Researcher: What is the target, and where does the binder sit?

Modeller: It is a putative pterin-4-alpha-carbinolamine dehydratase from a Xanthomonadales bacterium. The site is a mostly helical, largely nonpolar surface, bordered by residues near both ends of the chain. All structures and binding outcomes here are computed, and none has been tested by experiment.

Researcher: The target sequence is: MTELAKMHCQARQGEADRLPKSETHRWLAELPRWELSADGHSIVRNFKFPDFLTAVAFVNVLAAMAEAENHHPDLELGYGRCSVHFNTHDVGGLSLNDFICASKTDALYAASGADRE

The starting nanobody, numbered sequentially rather than by an antibody scheme, is: QVQLQQSGGGLVQAGGSLRLSCAASGRTDDILLMGWFRQAPGKEREFVGGIFWAGDATTYADSVRGRFTISRDDAKATVYLQMNSLKPEDTAVYYCATITLELILSGGGDFHIWGQGTQVTVSS

This is the structural model for those sequences.
């Protein structure tokens, strides 16, 4: 269980809260299923599910976490899959919030028993 | 806080059926999903199946798909595991577990609240 999953999102803004490239790669190493976007401003993971209804159900659980943390992903939802993207617009890239929420998303996916990867 | 009380279980011959129950009490409006895990002697605990609280979507481990069915009684915050066509390899202690929004937000490492466990023994 990662230390990230034990943290809480905090308000982030400006250059001081943007993670430098070295810190981004350090945190990403703790989340091996997540990939850095081509522009370096987002992290993404593709999740698999047995059907569309299960993917929608997972999105609802993820939404509850995101709302409570006040840090929201972008989502691409299709039959049996969901792509989850985190970034922090107010810092112009990635903040620690993105990695915290990614870690919690991983834990929710594992706990749901939908882990097919 | 949510508490889980399990019931059911026991000894059954191969090919038989059992129904396990898991009743949630306390702040049950916070539940996001509930599930069943099992632990056979000398093995690690493994996922059996789960149900998402909103919309009632279910997931199952491959080893039980088609034989086990999870259902829910909304009125009593109770989840059932109907186990059919039981095999000796299904012998284990079965645990229900729940994930609540509070647990996700508390930053605890283990998101599950666990029931007390119920023995299921399937004889040849």
């Amino acid at each position: 269980m990662t230390e990230l999953a034990k943290m809480h999102c905090q308000a982030r803004q400006g250059e001081a809260d943007r993670l430098p490239k070295s810190e981004t790669h350090r945190w990403l190493a703790e989340l091996p299923r997540w990939e850095l976007s081509a522009d370096g401003h987002s992290i993404v993971r593709n999740f698999k599910f047995p059907d569309f209804l299960t993917a929608v159900a997972f999105v609802n659980v993820l939404a509850a976490m995101a709302e409570a943390e006040n840090h929201h992903p972008d989502l691409e939802l299709g039959y049996g899959r969901c792509s989850v993207h985190f970034n922090t617009h107010d810092v112009g890239g990635l903040s620690l919030n993105d990695f915290i929420c990614a870690s919690k998303t991983d834990a929710l996916y594992a706990a749901s028993g939908a882990d097919r990867e | 806080q949510v508490q889980l009380q399990q019931s059911g279980g026991g000894l059954v011959q191969a090919g038989g059926s059992l129904r396990l129950s898991c009743a949630a009490s306390g702040r049950t409006d916070d539940i996001l999903l509930m599930g069943w895990f099992r632990q056979a002697p000398g093995k690690e605990r493994e996922f059996v199946g789960g149900i998402f609280w909103a919309g009632d979507a279910t997931t199952y481990a491959d080893s039980v798909r088609g034989r086990f069915t999870i259902s829910r009684d909304d009125a009593k915050a109770t989840v059932y595991l109907q186990m059919n066509s039981l095999k000796p390899e299904d012998t284990a202690v079965y645990y229900c577990a729940t994930i609540t929004l509070e647990l996700i937000l508390s930053g605890g490492g283990d998101f599950h609240i666990w029931g007390q466990g119920t023995q299921v023994t399937v004889s040849s």

How do they meet?

Modeller: The binder's CDR1 rests on target Val61, Ala111 and Ser112, and its CDR2 covers the area around target Ala57, Phe58, Val61 and Ser112. CDR3 lies across two helices, touching target residues including Ala64, Met65, Ala68, Lys104 and Leu108. At the edge, the binder's framework Asp62 forms a salt bridge with target Arg116.

Researcher: What does Phe52Val do in the binder's CDR2?

Modeller: It is expected to hurt badly. The phenylalanine lies against target Ala57, Phe58, Val61 and Ser112, whereas with valine no reliable binding arrangement emerges. A short side chain probably cannot span that patch.

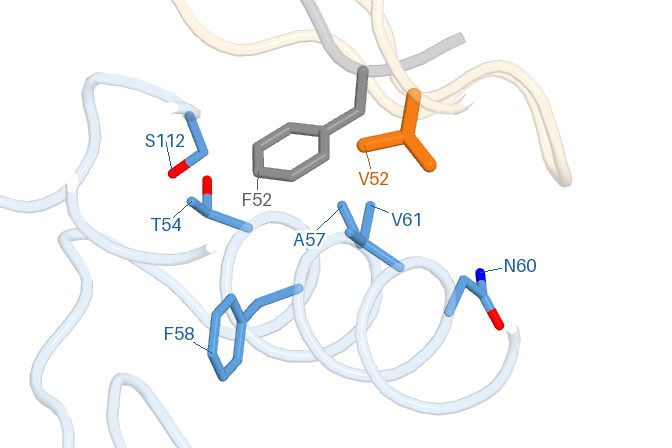
Phe52Val near target Ala57, Phe58 and Val61, with the old side chain gray, the new one orange and target residues blue. Only one of the repeated predictions is pictured each time, with dashes for its possible hydrogen bonds; the text goes by what most predictions agree on, which may be fewer bonds.

Researcher: What about Phe52Leu and Ala57Glu in CDR2, with Gly107Gln and Phe111Met in CDR3?

Modeller: This variant is expected to be a much weaker binder, and its placement is uncertain. It gives up the ring at 52 and the one at 111, which touched target Ala107. It also puts larger, polar side chains where the binder only grazed the target, near Leu53 and Thr54 and near Ala5 and Lys6. No single mutation can take the blame.

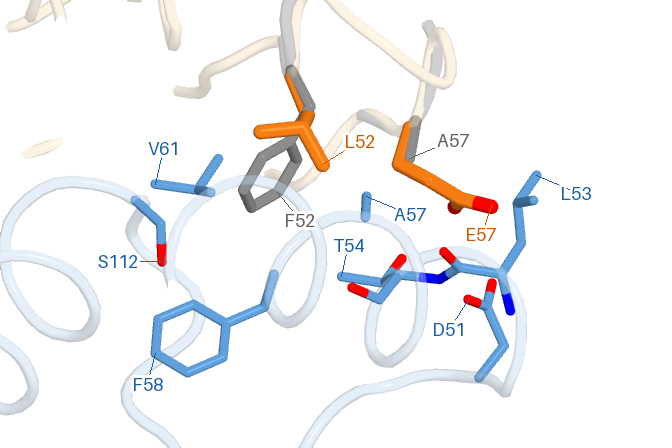
Phe52Leu and Ala57Glu, laid onto the earlier pose, near target Leu53, Thr54, Phe58 and Val61.

Researcher: And Phe52Ile alone?

Modeller: A much weaker binder is expected, again without a dependable pose. Isoleucine is nonpolar and larger than valine, but it apparently cannot replace a broad, flat ring against target Phe58 and Val61.

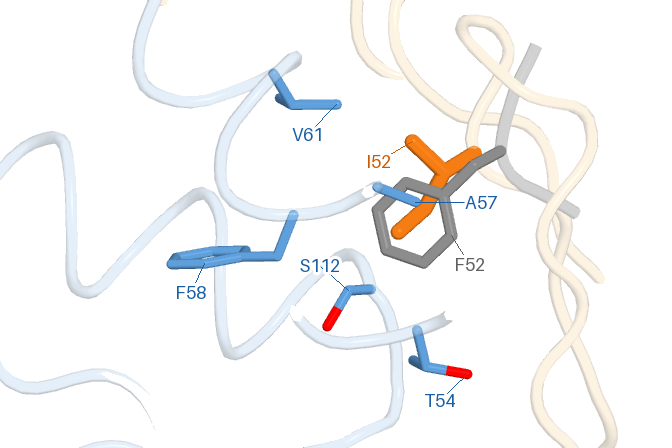
Phe52Ile near target Ala57, Phe58, Val61 and Ser112.

Researcher: What happens with Ile104Val in CDR3?

Modeller: That is expected to help greatly, and it becomes the running best. Valine keeps the packing on target Met65 and Leu108 and the backbone hydrogen bond to target Lys104, though it no longer packs against that lysine. In CDR2, binder Ala57 now meets target Thr54, and binder Thr59 meets target Gly113 and Ala114, while binder Phe47 and Phe111 each lose a contact. Removing one carbon may let the whole nanobody settle more comfortably.

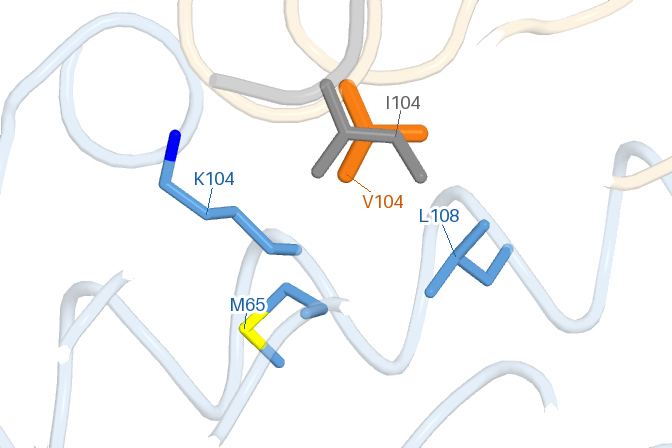
Ile104Val beside target Met65, Lys104 and Leu108.

Researcher: How does Thr59Gln in CDR2 compare with that?

Modeller: It is expected to be a weaker binder. Threonine hydrogen-bonds to the backbone of target Ser112 and touches Gly113 and Ala114. Glutamine keeps Gly113 and reaches target Pro50, but loses the bond and Ala114, perhaps because it is too long for so close a partner. Binder Arg65 also approaches the similarly charged target Arg116.

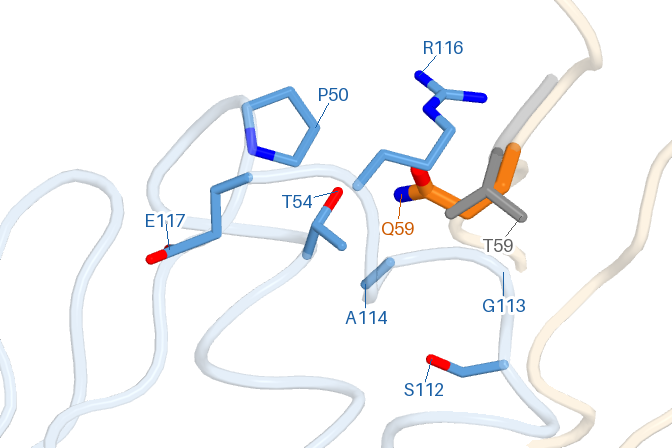
Thr59Gln near target Pro50, Ser112, Gly113 and Ala114.

Researcher: Suppose Phe52Ile comes with Leu101Tyr, Leu105Ile and Ser106Leu in CDR3?

Modeller: Together they are expected to hurt severely, and no trustworthy pose is found. Previously, binder Leu101 lay on target Ala64 and Ala68, Leu105 on target Ala68 and Glu69, and Ser106 just brushed target Lys6 and His8. Phe52Ile alone was already very damaging in the starting design, so this says little about the other three.

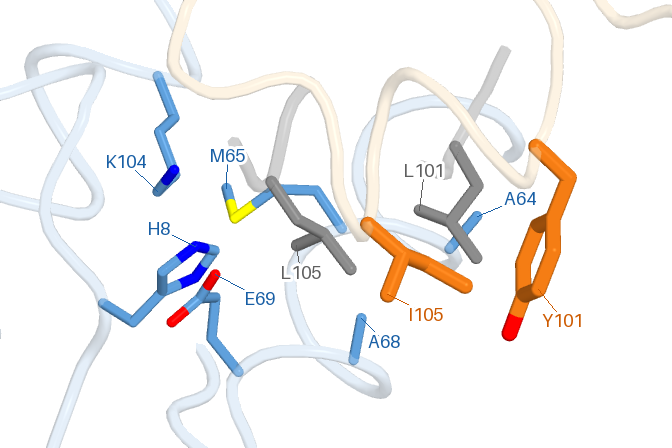
Leu105Ile and Leu101Tyr near target His8, Ala64, Ala68 and Glu69.

Researcher: What about the binder's Ala57Tyr?

Modeller: Expect a far weaker binder. The alanine touches target Thr54, while tyrosine trades that for target Leu53 and Ala57. The contacts alone don't explain so large a drop, though the ring may be too bulky to sit close to the helix.

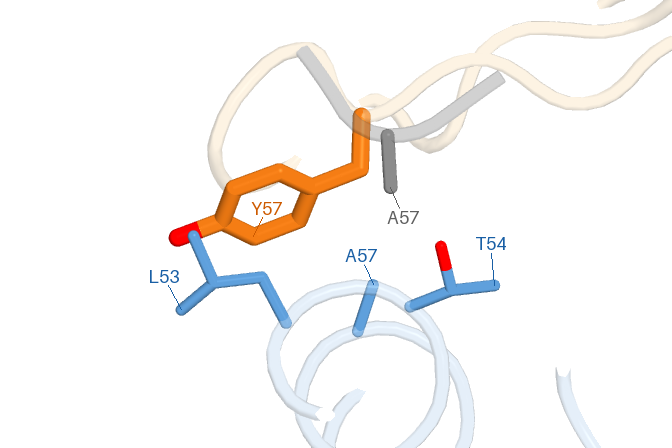
Binder Ala57Tyr beside target Leu53, Thr54 and Ala57.

Researcher: And Leu32Arg in CDR1?

Modeller: It is expected to hurt a great deal. Leucine packs against target Val61, which arginine hardly reaches. Binder Leu33 loses target Ala111, and binder Thr59 loses target Gly113 and Ala114. A charged group probably suits this nonpolar spot poorly, and regaining the salt bridge from binder Asp62 to target Arg116 does not compensate.

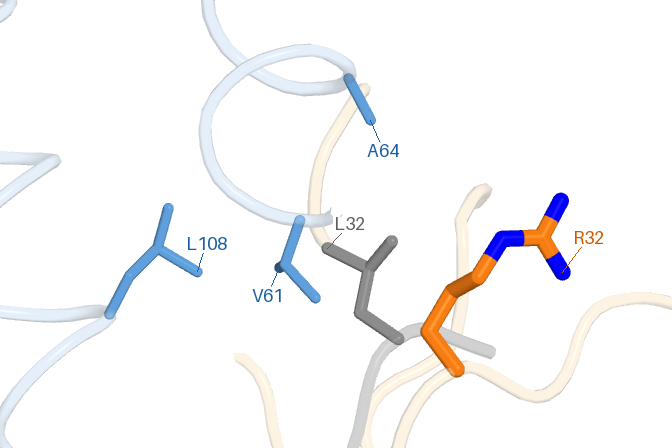
Leu32Arg near target Val61, Ala64 and Leu108.

Researcher: What does Phe52Tyr do?

Modeller: This variant is expected to be a much weaker binder. The ring still meets target Ala57, Phe58 and Val61, but no longer Ser112. Nearby, binder Thr59 loses its hydrogen bond to that serine and binder Ala57 leaves target Thr54, although binder His112 gains a bond to target Ala111. The added hydroxyl may not fit, nudging CDR2 out of place.

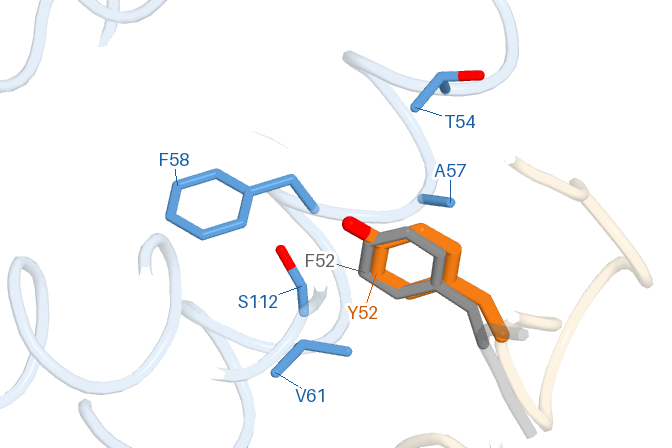
Phe52Tyr near target Ala57, Phe58, Val61 and Ser112.

Researcher: How does Leu105Thr in CDR3 fare?

Modeller: It is expected to hurt. Leucine packs on target Ala68 and Glu69 while its backbone hydrogen-bonds to target His8 and Lys104. Threonine keeps only Ala68, and the neighbouring binder Val104 loses target Leu108. Leucine's side chain may hold the loop where those backbone bonds can form.

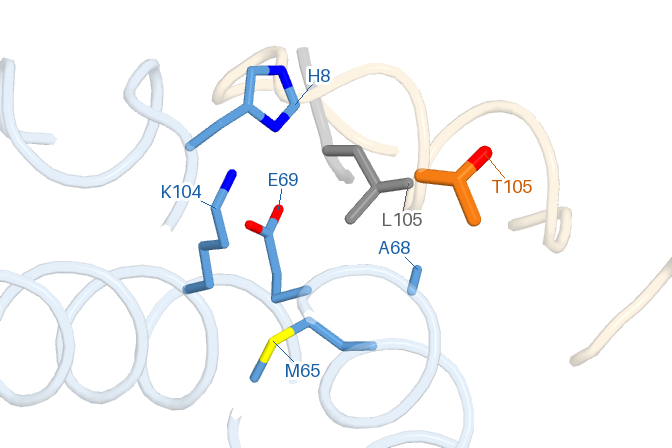
Leu105Thr near target His8, Ala68, Glu69 and Lys104.

Researcher: And Leu105Asp?

Modeller: A weaker binder is expected here too. Aspartate loses the leucine's packing and both hydrogen bonds, leaving a glancing contact with target His8, and binder Leu101 loses target Ala68. Its negative charge is plausibly unwelcome near target Glu69.

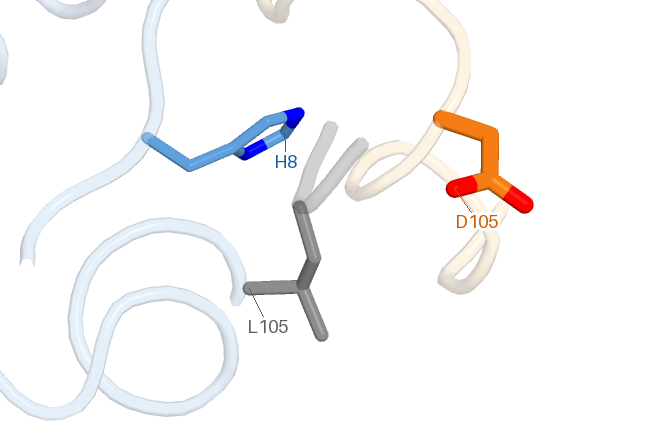
Leu105Asp near target His8, with the old binder laid onto the new pose.

Researcher: What about Leu105Phe?

Modeller: That is also expected to hurt. The ring touches only target Ala68, both backbone bonds go, and binder Leu101 and Val104 lose target Ala68 and Leu108 respectively. Since small, charged and aromatic replacements all lose the same bonds, leucine's shape seems to matter as well as its nonpolar character.

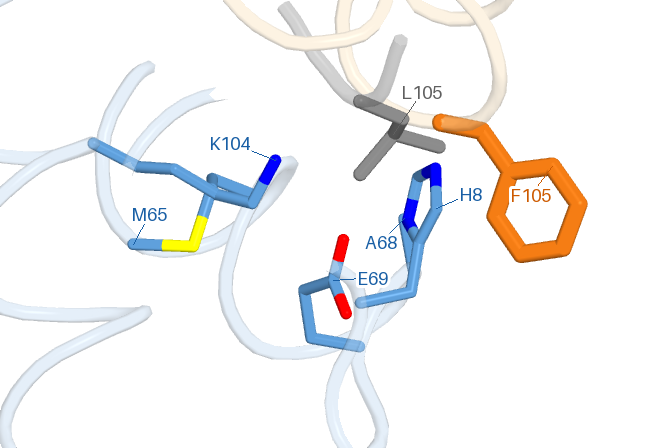
Leu105Phe near target His8, Ala68, Glu69 and Lys104.

Researcher: What happens with Val104Leu?

Modeller: It is expected to be a weaker binder than the running best. Leucine keeps target Met65 and Leu108 and packs against target Lys104, as isoleucine did, but loses the backbone bond to it. Binder Leu101 also leaves target Ala64. Both larger side chains trail valine, which suggests that room is limited.

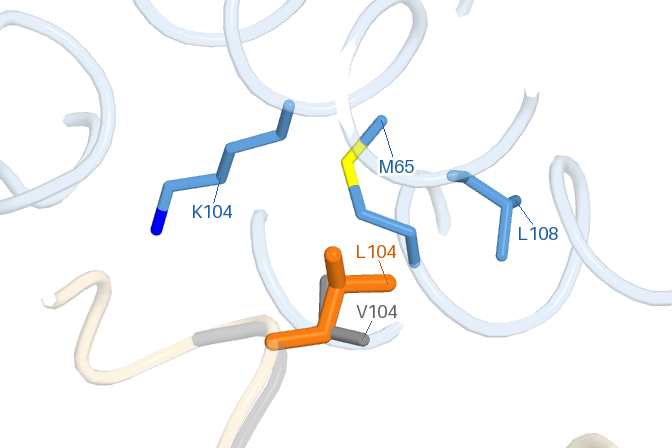
Val104Leu beside target Met65, Lys104 and Leu108.

Researcher: What about Ala54Val and Ala57Val in CDR2, with Ile99Val and Gly109Asp in CDR3?

Modeller: The combination is expected to help, and all four carry forward in the new running best. Binder Val57 keeps target Thr54 and adds target Ala57, so a modest nonpolar enlargement appears to fit. Binder Val99 only skims target Ala111, on which isoleucine packed, and neither Val54 nor Asp109 makes a lasting contact. Binder Phe111 shifts from target Ala111 toward Met1, Lys104 and Ala107. The gain cannot be assigned to any one mutation.

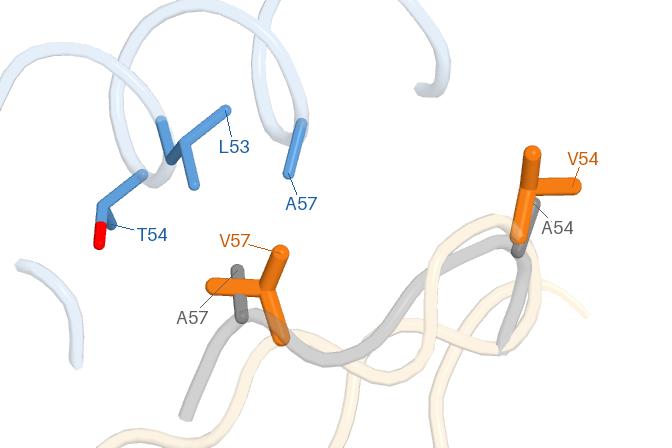
Binder Ala57Val and Ala54Val, shown with target Leu53, Thr54 and Ala57.

Researcher: And Phe111Leu in CDR3?

Modeller: It is expected to be a stronger binder and takes over as the running best. Phenylalanine touches target Met1, Ala5, Lys104, Ala107 and Leu108, while leucine sits on Ala107 and Ala111. Binder His112 gains a hydrogen bond to the backbone of target Ala111, binder Phe52 reaches target Ala114, and binder Val57 reaches target Leu53. However, binder Thr59 and Val104 lose their hydrogen bonds. The contacts don't clearly explain the gain, though leucine may nestle better against the two alanines.

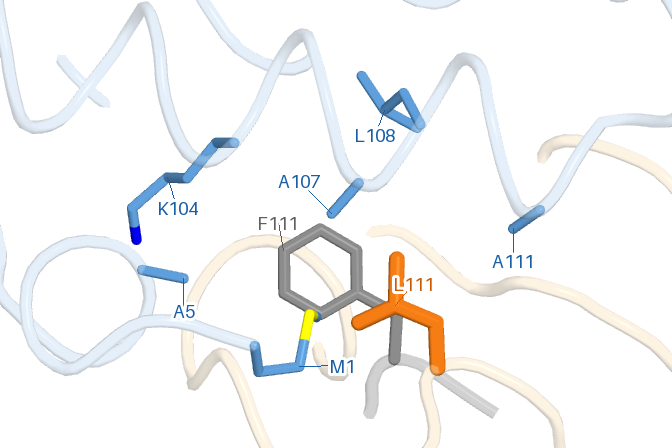
Phe111Leu near target Lys104, Ala107, Leu108 and Ala111.

Researcher: Which design is best overall?

Modeller: The one combining Ala54Val, Ala57Val, Ile99Val, Ile104Val, Gly109Asp and Phe111Leu. It is expected to be a much stronger binder than the start, and its interface is predicted with confidence.

Its sequence is: QVQLQQSGGGLVQAGGSLRLSCAASGRTDDILLMGWFRQAPGKEREFVGGIFWVGDVTTYADSVRGRFTISRDDAKATVYLQMNSLKPEDTAVYYCATVTLELVLSGGDDLHIWGQGTQVTVSS

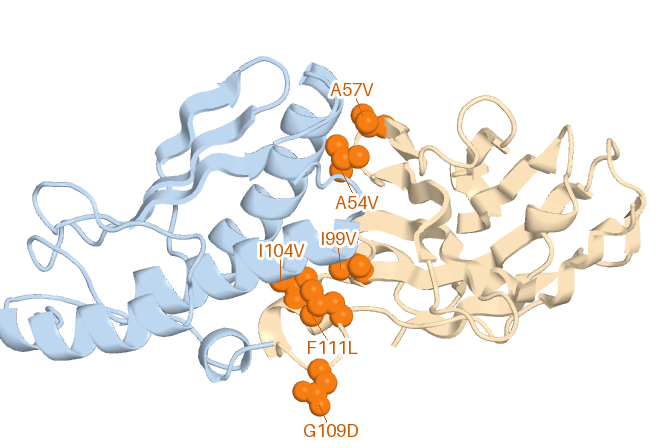
The final complex, with the target pale blue, the binder pale orange and side chains that differ from the start as orange spheres.

Researcher: So what does this target want from a binder?

Modeller: The predictions favor closely fitted nonpolar side chains. On the binder, that means phenylalanine at 52 and leucine at 32 around target Val61, a compact valine at 104 against target Met65 and Leu108, and leucine at 105 over target Ala68 and Glu69, with its backbone bonded to target Lys104. They also favor leucine at 111 on target Ala107 and Ala111, threonine over glutamine at 59, and a small side chain at 57.

They disfavor valine, isoleucine or tyrosine at 52, charge at 32 or 105, rings at 57 or 105, threonine at 105 and extra bulk at 104. Here, fit appears to matter more than touching more of the target.